# Mutating a nanobody against a YCII-related protein

The binder covered a methionine-rich helical surface and the loop that follows it, on a YCII-related domain-containing protein from Nitrososphaerota. Every structure and binding effect described here was a model's prediction, and nothing was measured.

Target sequence: MTEFIVLYNAPKSAQDKCKDMSPDEMSKMMEAWMKWAENCGEHLVDMGSILGNGKHLDTSGSTSSSSEVGGYSIMQADNVAKVEELLKENPHLKMGDGFHIEIHEKMPLPKC

Starting nanobody (VHH), numbered sequentially: EVQLVESGGGLVQAGGSLRLSCVASGIDIRKILLAWYRQPPGNERDWVATIFMGMTMYADSVKGRFTVSRDNAKNTLYLQMNSLEPEDTATYYCWDYQNDIWGQGTLVTVSS

Predicted structure:
Amino acid sequence: MTEFIVLYNAPKSAQDKCKDMSPDEMSKMMEAWMKWAENCGEHLVDMGSILGNGKHLDTSGSTSSSSEVGGYSIMQADNVAKVEELLKENPHLKMGDGFHIEIHEKMPLPKC
Amino acid sequence: EVQLVESGGGLVQAGGSLRLSCVASGIDIRKILLAWYRQPPGNERDWVATIFMGMTMYADSVKGRFTVSRDNAKNTLYLQMNSLEPEDTATYYCWDYQNDIWGQGTLVTVSS
């Protein structure tokens, strides 16, 4: 199976609001993610983590990241269509406007 | 089989610190939720702390004094306990949400 990096994107303002989540809201989110993880079975390699404190680095220096990436998971499947099918039920897509997922295949090294 | 083994408990004076560990075997902590609970003498188990995708939650009684963390490479959940109070005296357990499995516990005694 091929590995995929799954990136969870959300508006920066929405990411800031997650720190204000109540215990009940957190419990319901955790339950939804655990149910999704169970449905994924062996296709889920790492449930991942929320991400923050991002940096942008280029030849001019380092600044805070403007990326909307707020979390990641690692998945595996024979093709991306299977990953898409499983992610349709992911709780991230139910969070409101501006919440979306990017899926990137881990490419093999070129054989030259 | 899934097993959870807590360690790091002991006798400590008020104001002291301890670090608890919960080592999981037979399951990958990257795919599950582990949490800390404690049972004071003669009382029921109370929730202490949870870490989920990098998000941490704490009971009000320990907030600001306890820190939950994990090390995926060691398949281990940690609880750093600072500024300990006699009311923190309890047997501390880790709990696997998905399999409903508890460790055997580790005793923390905080003397005045």
């Amino acid at each position: 199976m091929t590995e995929f990096i799954v990136l969870y994107n959300a508006p920066k303002s929405a990411q800031d609001k997650c720190k204000d989540m109540s215990p009940d809201e957190m419990s319901k989110m955790m339950e939804a993610w655990m149910k999704w993880a169970e449905n994924c079975g062996e296709h889920l390699v790492d449930m991942g983590s929320i991400l923050g404190n991002g940096k942008h680095l280029d030849t001019s220096g380092s600044t805070s990241s403007s990326s909307e990436v707020g979390g990641y998971s690692i998945m595996q499947a024979d093709n991306v269509a299977k990953v898409e099918e499983l992610l349709k039920e992911n709780p991230h897509l139910k969070m409101g406007d501006g919440f979306h997922i990017e899926i990137h295949e881990k490419m093999p090294l070129p054989k030259c | 089989e899934v097993q959870l083994v807590e360690s790091g408990g002991g006798l400590v004076q008020a104001g002291g610190s301890l670090r608890l560990s919960c080592v999981a075997s037979g399951i990958d902590i990257r795919k599950i939720l582990l949490a800390w609970y404690r049972q004071p003498p003669g009382n029921e188990r109370d929730w202490v702390a949870t870490i989920f995708m990098g998000m941490t939650m704490y009971a009000d009684s320990v907030k600001g004094r306890f820190t939950v963390s994990r090390d995926n490479a060691k398949n281990t959940l940690y609880l750093q306990m600072n500024s300990l109070e006699p009311e923190d005296t309890a047997t501390y357990y880790c709990w696997d949400y998905q399999n409903d499995i508890w460790g055997q516990g580790t005793l923390v005694t905080v003397s005045s």

At the start, the binder's CDR1 ran along the target loop, CDR2 spanned loop and helical surface, and Y97 of CDR3 rested on target M34. Each candidate was built from, and compared with, the best design so far, called the reference.

## M53I

With M53I in place, predicted binding was far weaker than for the reference. Binder M53, in CDR2, had nestled against target W33, M47, G48 and S49, while its backbone hydrogen-bonded to S49 and to the backbone of I50. The candidate could not be placed reliably on the target. Isoleucine is also hydrophobic, but it branches close to the backbone and may fit poorly where flexible methionine had reached in.

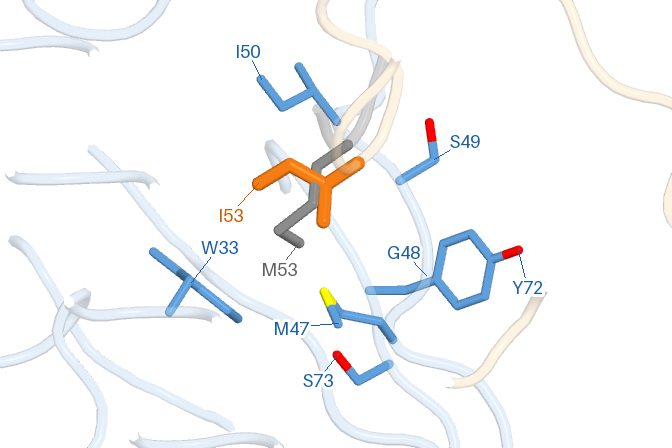
M53I beside target W33, M47, G48, S49 and I50, with the old side chain in gray, the new one in orange and target residues in blue. Each close-up shows one of several predicted models, with close polar atoms joined by dashes; the description keeps to bonds found in a majority of the models.

## G54R

Given G54R, the binder was expected to bind much worse. G54, in CDR2, had only grazed target S49, and the arginine variant had no dependable bound structure. Glycine takes little room and allows backbone angles that other residues resist, so arginine may have crowded the target loop or distorted the binder next to M53.

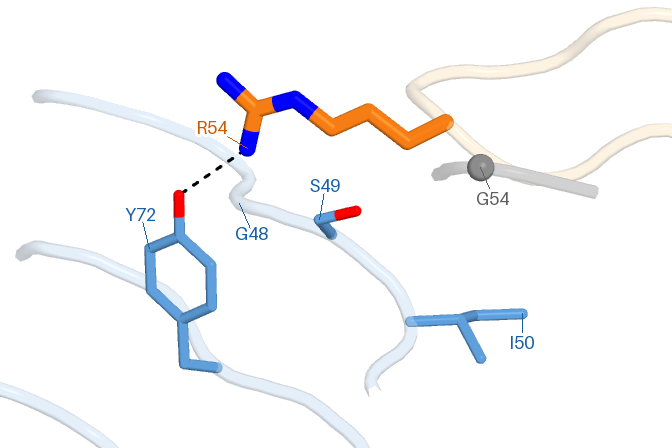
G54R near target G48, S49, I50 and Y72.

## I32Q and Q98N

The I32Q and Q98N variant looked, in the model, like a far worse binder than the reference. I32, in CDR1, had made no lasting target contact, and Q98, in CDR3, had just brushed target M34. The pair made one position polar and shortened the other, and the resulting complex was uncertain. Such faint contacts did not explain the drop or single out either mutation.

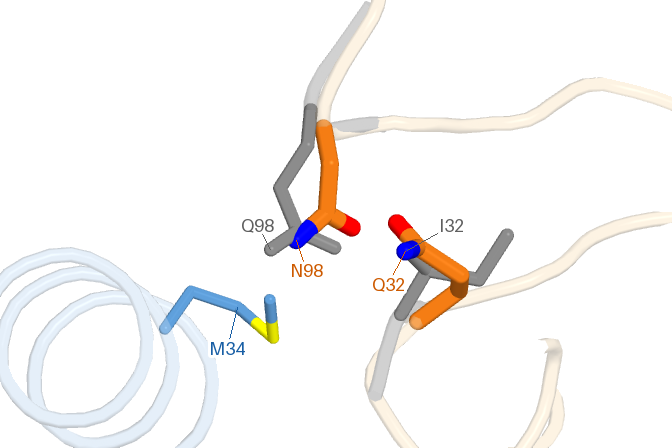
I32Q and Q98N with target M34.

## R30Y and Y97D

In the R30Y and Y97D variant, the computed bond with the target was far weaker than in the reference. Binder R30, in CDR1, had lain against target D46 and shared a backbone hydrogen bond with M47, while Y97 had covered target M34. No trustworthy complex emerged. Removing a positive charge beside an aspartate could have hurt, as could placing a carboxylate against a methionine.

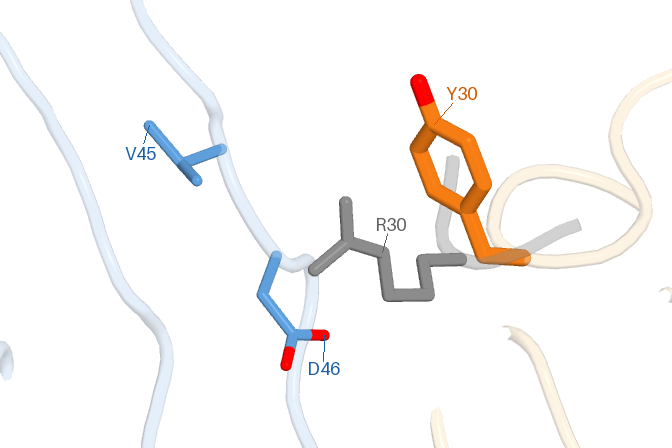
R30Y beside target V45 and D46.

## K31D and L33I

With K31D and L33I introduced, predicted affinity fell sharply. In CDR1, K31 had leaned on target L44 and V45, and L33 on target M34. The model found no convincing placement for the candidate. Aspartate is short and negative, plausibly a poor match for a loop carrying E42 and D46, but isoleucine's different branching may also have mattered.

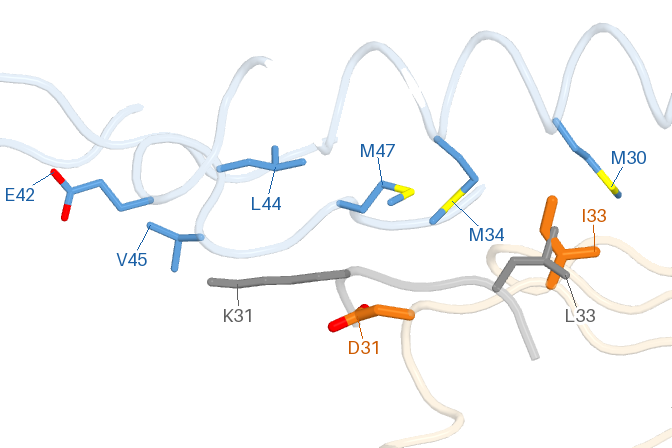
K31D and L33I among target M30, M34, E42, L44, V45 and M47.

## G54R and M57L

With G54R and M57L in place, modelled binding was much weaker than for the reference. G54 had skimmed target S49, and M57, also in CDR2, had touched target P23 and M26. The new contacts could not be established. Since G54R alone had already caused a large drop, this candidate said little about leucine at 57.

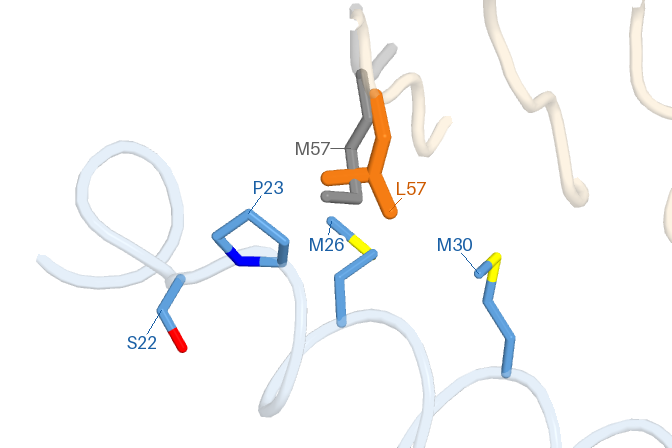
M57L near target S22, P23, M26 and M30, with the variant laid onto the earlier design's pose.

## R30G and F52M

Given R30G and F52M, the binder was predicted to bind far worse. R30 had met target D46 and M47, and the ring of F52, in CDR2, had sat among target M30, W33, M34 and M47. The candidate's position on the target was unresolved. Glycine removed a side chain and may have loosened CDR1, while methionine replaced a rigid ring with a flexible chain. Either could have been responsible.

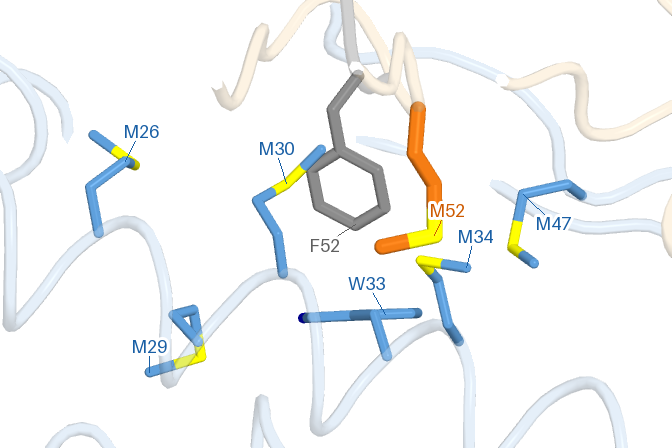
F52M among target M26, M30, W33, M34 and M47.

## Q98I

The Q98I variant looked like a worse binder than the reference in the prediction. Binder Q98 had made only glancing contact with target M34, and isoleucine gave no reliable complex. A hydrophobic residue might seem suited to a neighbouring methionine, but the model showed no benefit. The contacts left the loss unexplained.

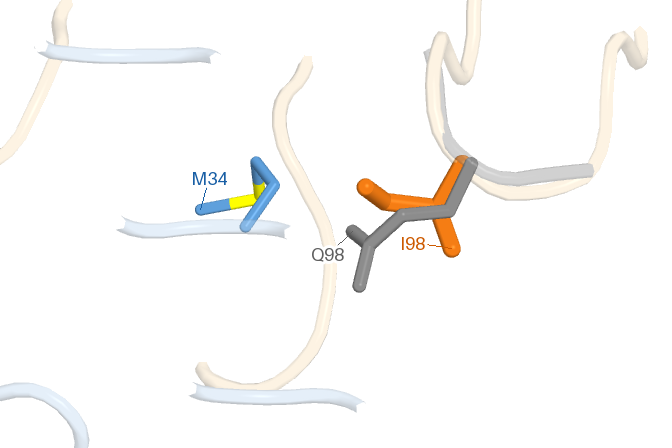
Q98I near target M34, with the variant laid onto the earlier design's pose.

## G54I and Q98M

In the G54I and Q98M variant, the expected bond with the target was far weaker than in the reference. The original residues had lightly touched target S49 and M34, respectively, and their replacements could not be located with confidence. The result fitted the idea that position 54 had little tolerance for bulk, although Q98M may have contributed.

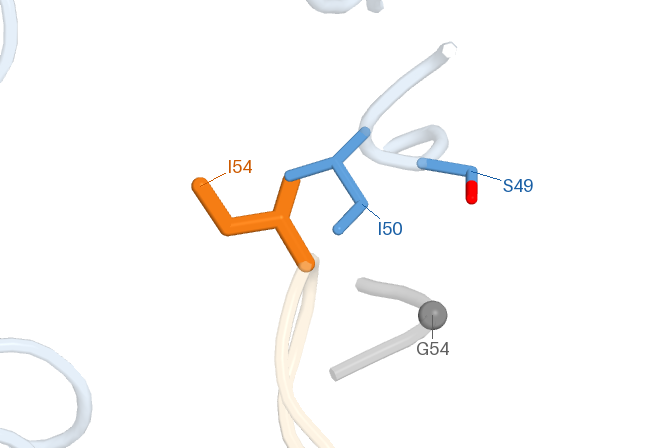
G54I beside target S49 and I50, with the variant laid onto the earlier design's pose.

## M57F and N99H

With M57F and N99H introduced, predicted affinity rose. Binder M57 had touched target P23 and M26, whereas F57 lay against M26 and M30. An aromatic face pairs well with methionine side chains, which offered a plausible explanation. Position 99, in CDR3, had no persistent target contact before or after, but an indirect effect could not be excluded. Both mutations were carried forward in the new reference.

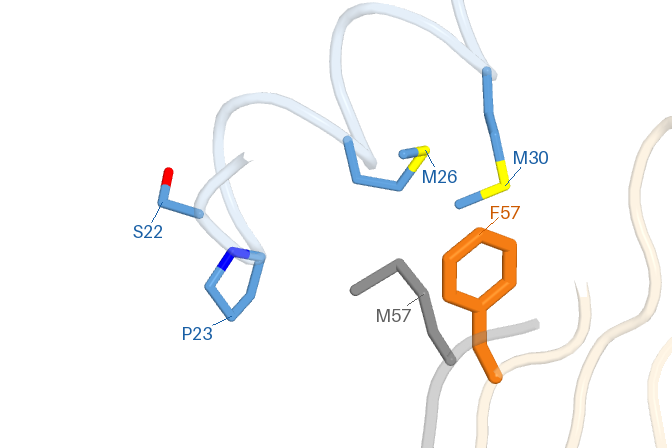
M57F near target S22, P23, M26 and M30.

## F52I

With F52I in place, computed binding was far weaker than for the reference. There, binder F52 had pressed against target M30, W33 and M34, but the isoleucine variant had no credible bound arrangement. Hydrophobicity alone was apparently not enough, and this patch probably needed the breadth of a flat ring.

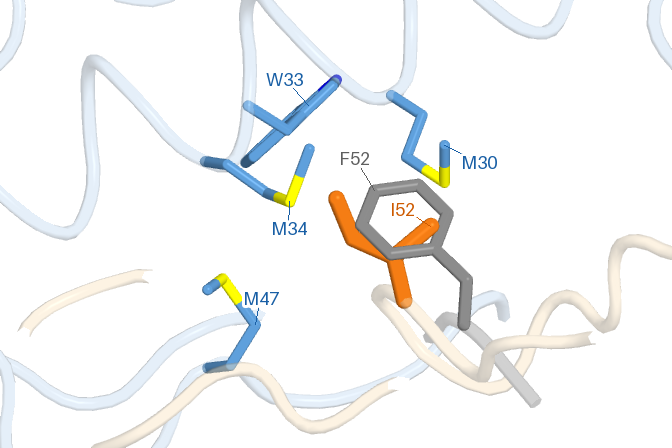
F52I among target M30, W33, M34 and M47.

## K31I and Q98Y

Given K31I and Q98Y, the binder was expected to bind worse. In the reference, K31 had hydrogen-bonded to the backbone of target L44 and touched V45. I31 contacted both residues but lacked the hydrogen bond. Meanwhile, position 98 moved from target M34 to E38 on becoming tyrosine. Losing lysine's hydrogen-bond donor was a reasonable suspect, though the two effects could not be separated.

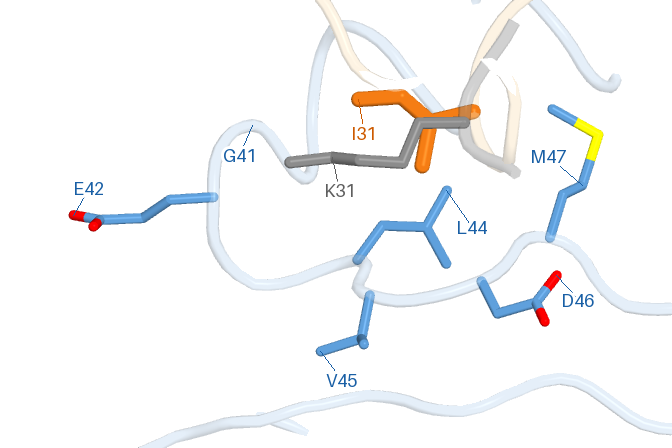
K31I along target G41, E42, L44, V45, D46 and M47.

## I32S

The I32S variant looked, by prediction, like a far better binder than the reference. Isoleucine and serine alike only grazed target M34 and M47. The visible gain came next door, where binder K31 added a hydrogen bond to the backbone of target G41 and settled against L44. A smaller residue may have let CDR1 sit more favourably on the target loop. The earlier, larger glutamine had brought no such gain, though it came paired with Q98N. I32S joined M57F and N99H in the reference.

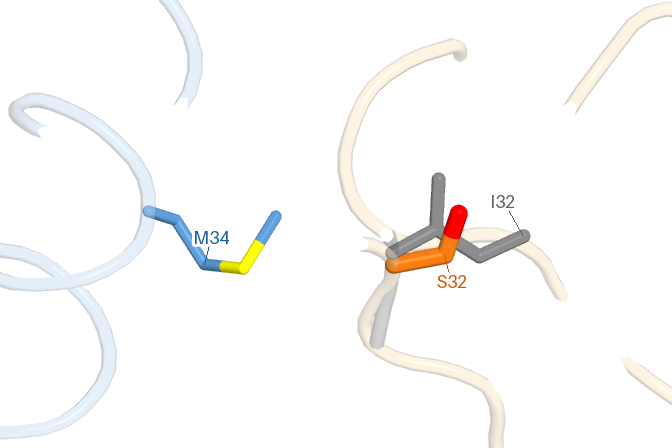
I32S near target M34.

## F52L

In the F52L variant, the modelled bond with the target was much weaker than in the reference. Binder F52 had contacted target M30, W33 and M47. Leucine kept the methionines but lost W33, and binder M55 also lost its contact with target M26. Together with F52I, this suggested that the ring was needed to reach the tryptophan and perhaps to seat the rest of CDR2.

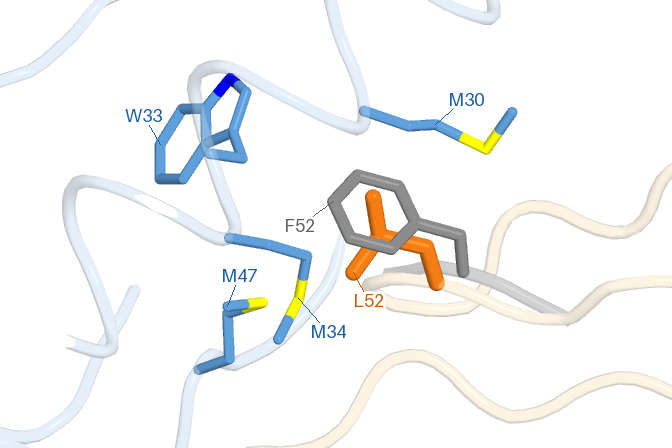
F52L among target M30, W33, M34 and M47.

## L33N and M53Q

With L33N and M53Q introduced, predicted affinity dropped steeply. Binder L33 had rested on target M30 and M34, whereas N33 held no stable contact. M53 had fitted against target W33, M47 and G48 and made hydrogen bonds through its backbone to S49 and I50. Q53 showed only a hydrogen bond to S49, and the binder sat differently on the target. Polar amides probably suited this oily surface poorly, but neither mutation was tested alone.

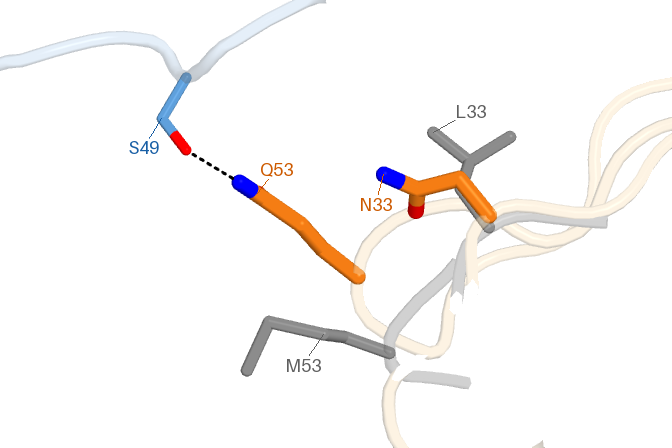
L33N and M53Q with target S49, the old binder laid onto the new pose.

## R30F

With R30F in place, predicted binding was far weaker than for the reference. Binder R30 had still been against target D46, with its backbone bonded to that of M47, and phenylalanine left the complex ill-defined. Tyrosine and glycine had appeared here only in pairs, so this candidate isolated the position. All these replacements lacked arginine's long, positive side chain, which likely suited the acidic D46.

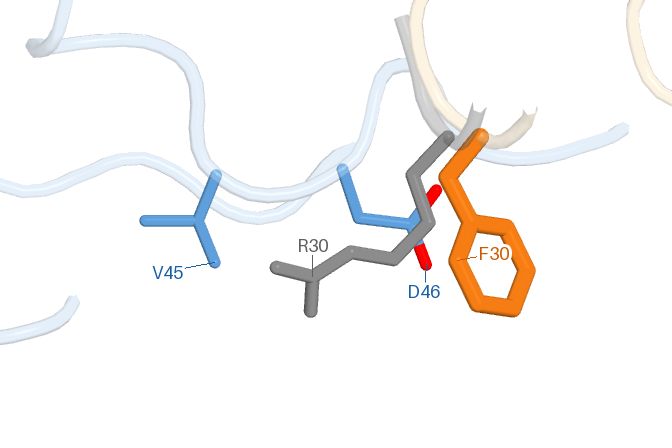
R30F beside target V45 and D46.

## The resulting design

The best design carried I32S, M57F and N99H. It was predicted to bind far better than the starting nanobody, and its interface was modelled with confidence.

Final sequence: EVQLVESGGGLVQAGGSLRLSCVASGIDIRKSLLAWYRQPPGNERDWVATIFMGMTFYADSVKGRFTVSRDNAKNTLYLQMNSLEPEDTATYYCWDYQHDIWGQGTLVTVSS

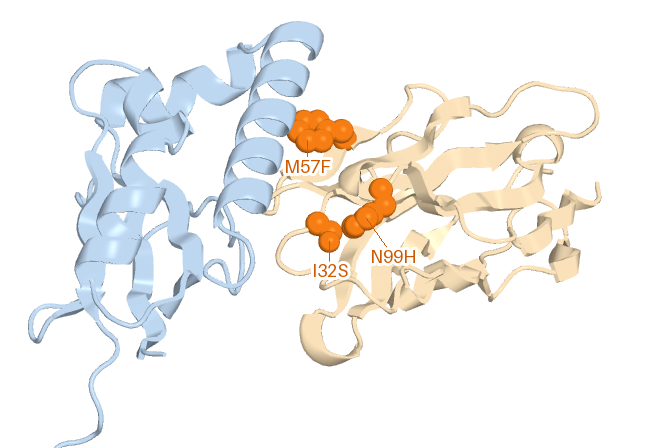
The final complex, with the target in pale blue, the binder in pale orange and the side chains that differ from the start as orange spheres.

## What this target wants from a binder

Over target M26, M30, W33, M34 and M47, the predictions favoured well-shaped hydrophobic side chains. The clearest cases were binder F52, where smaller aliphatic residues fared much worse, and M53, whose unbranched side chain met W33 while its backbone bonded to S49 and I50. L33, M55, F57 and Y97 completed this cover, although their individual contributions were not isolated.

Along the target loop, the predictions favoured long, positive side chains: binder R30 beside D46, and K31 hydrogen-bonding to the backbone of G41 and L44. They also favoured small residues next to these anchors, namely serine at 32 and glycine at 54. Glutamine remained the preferred choice at 98, ending against target E38.

The changes to avoid, by these predictions, were bulk at 54, loss of the ring at 52, isoleucine at 53 or 98, and an aromatic residue in place of R30. On weaker evidence from paired mutations, so were loss of lysine at 31 and polar residues at 33, 53 or 97.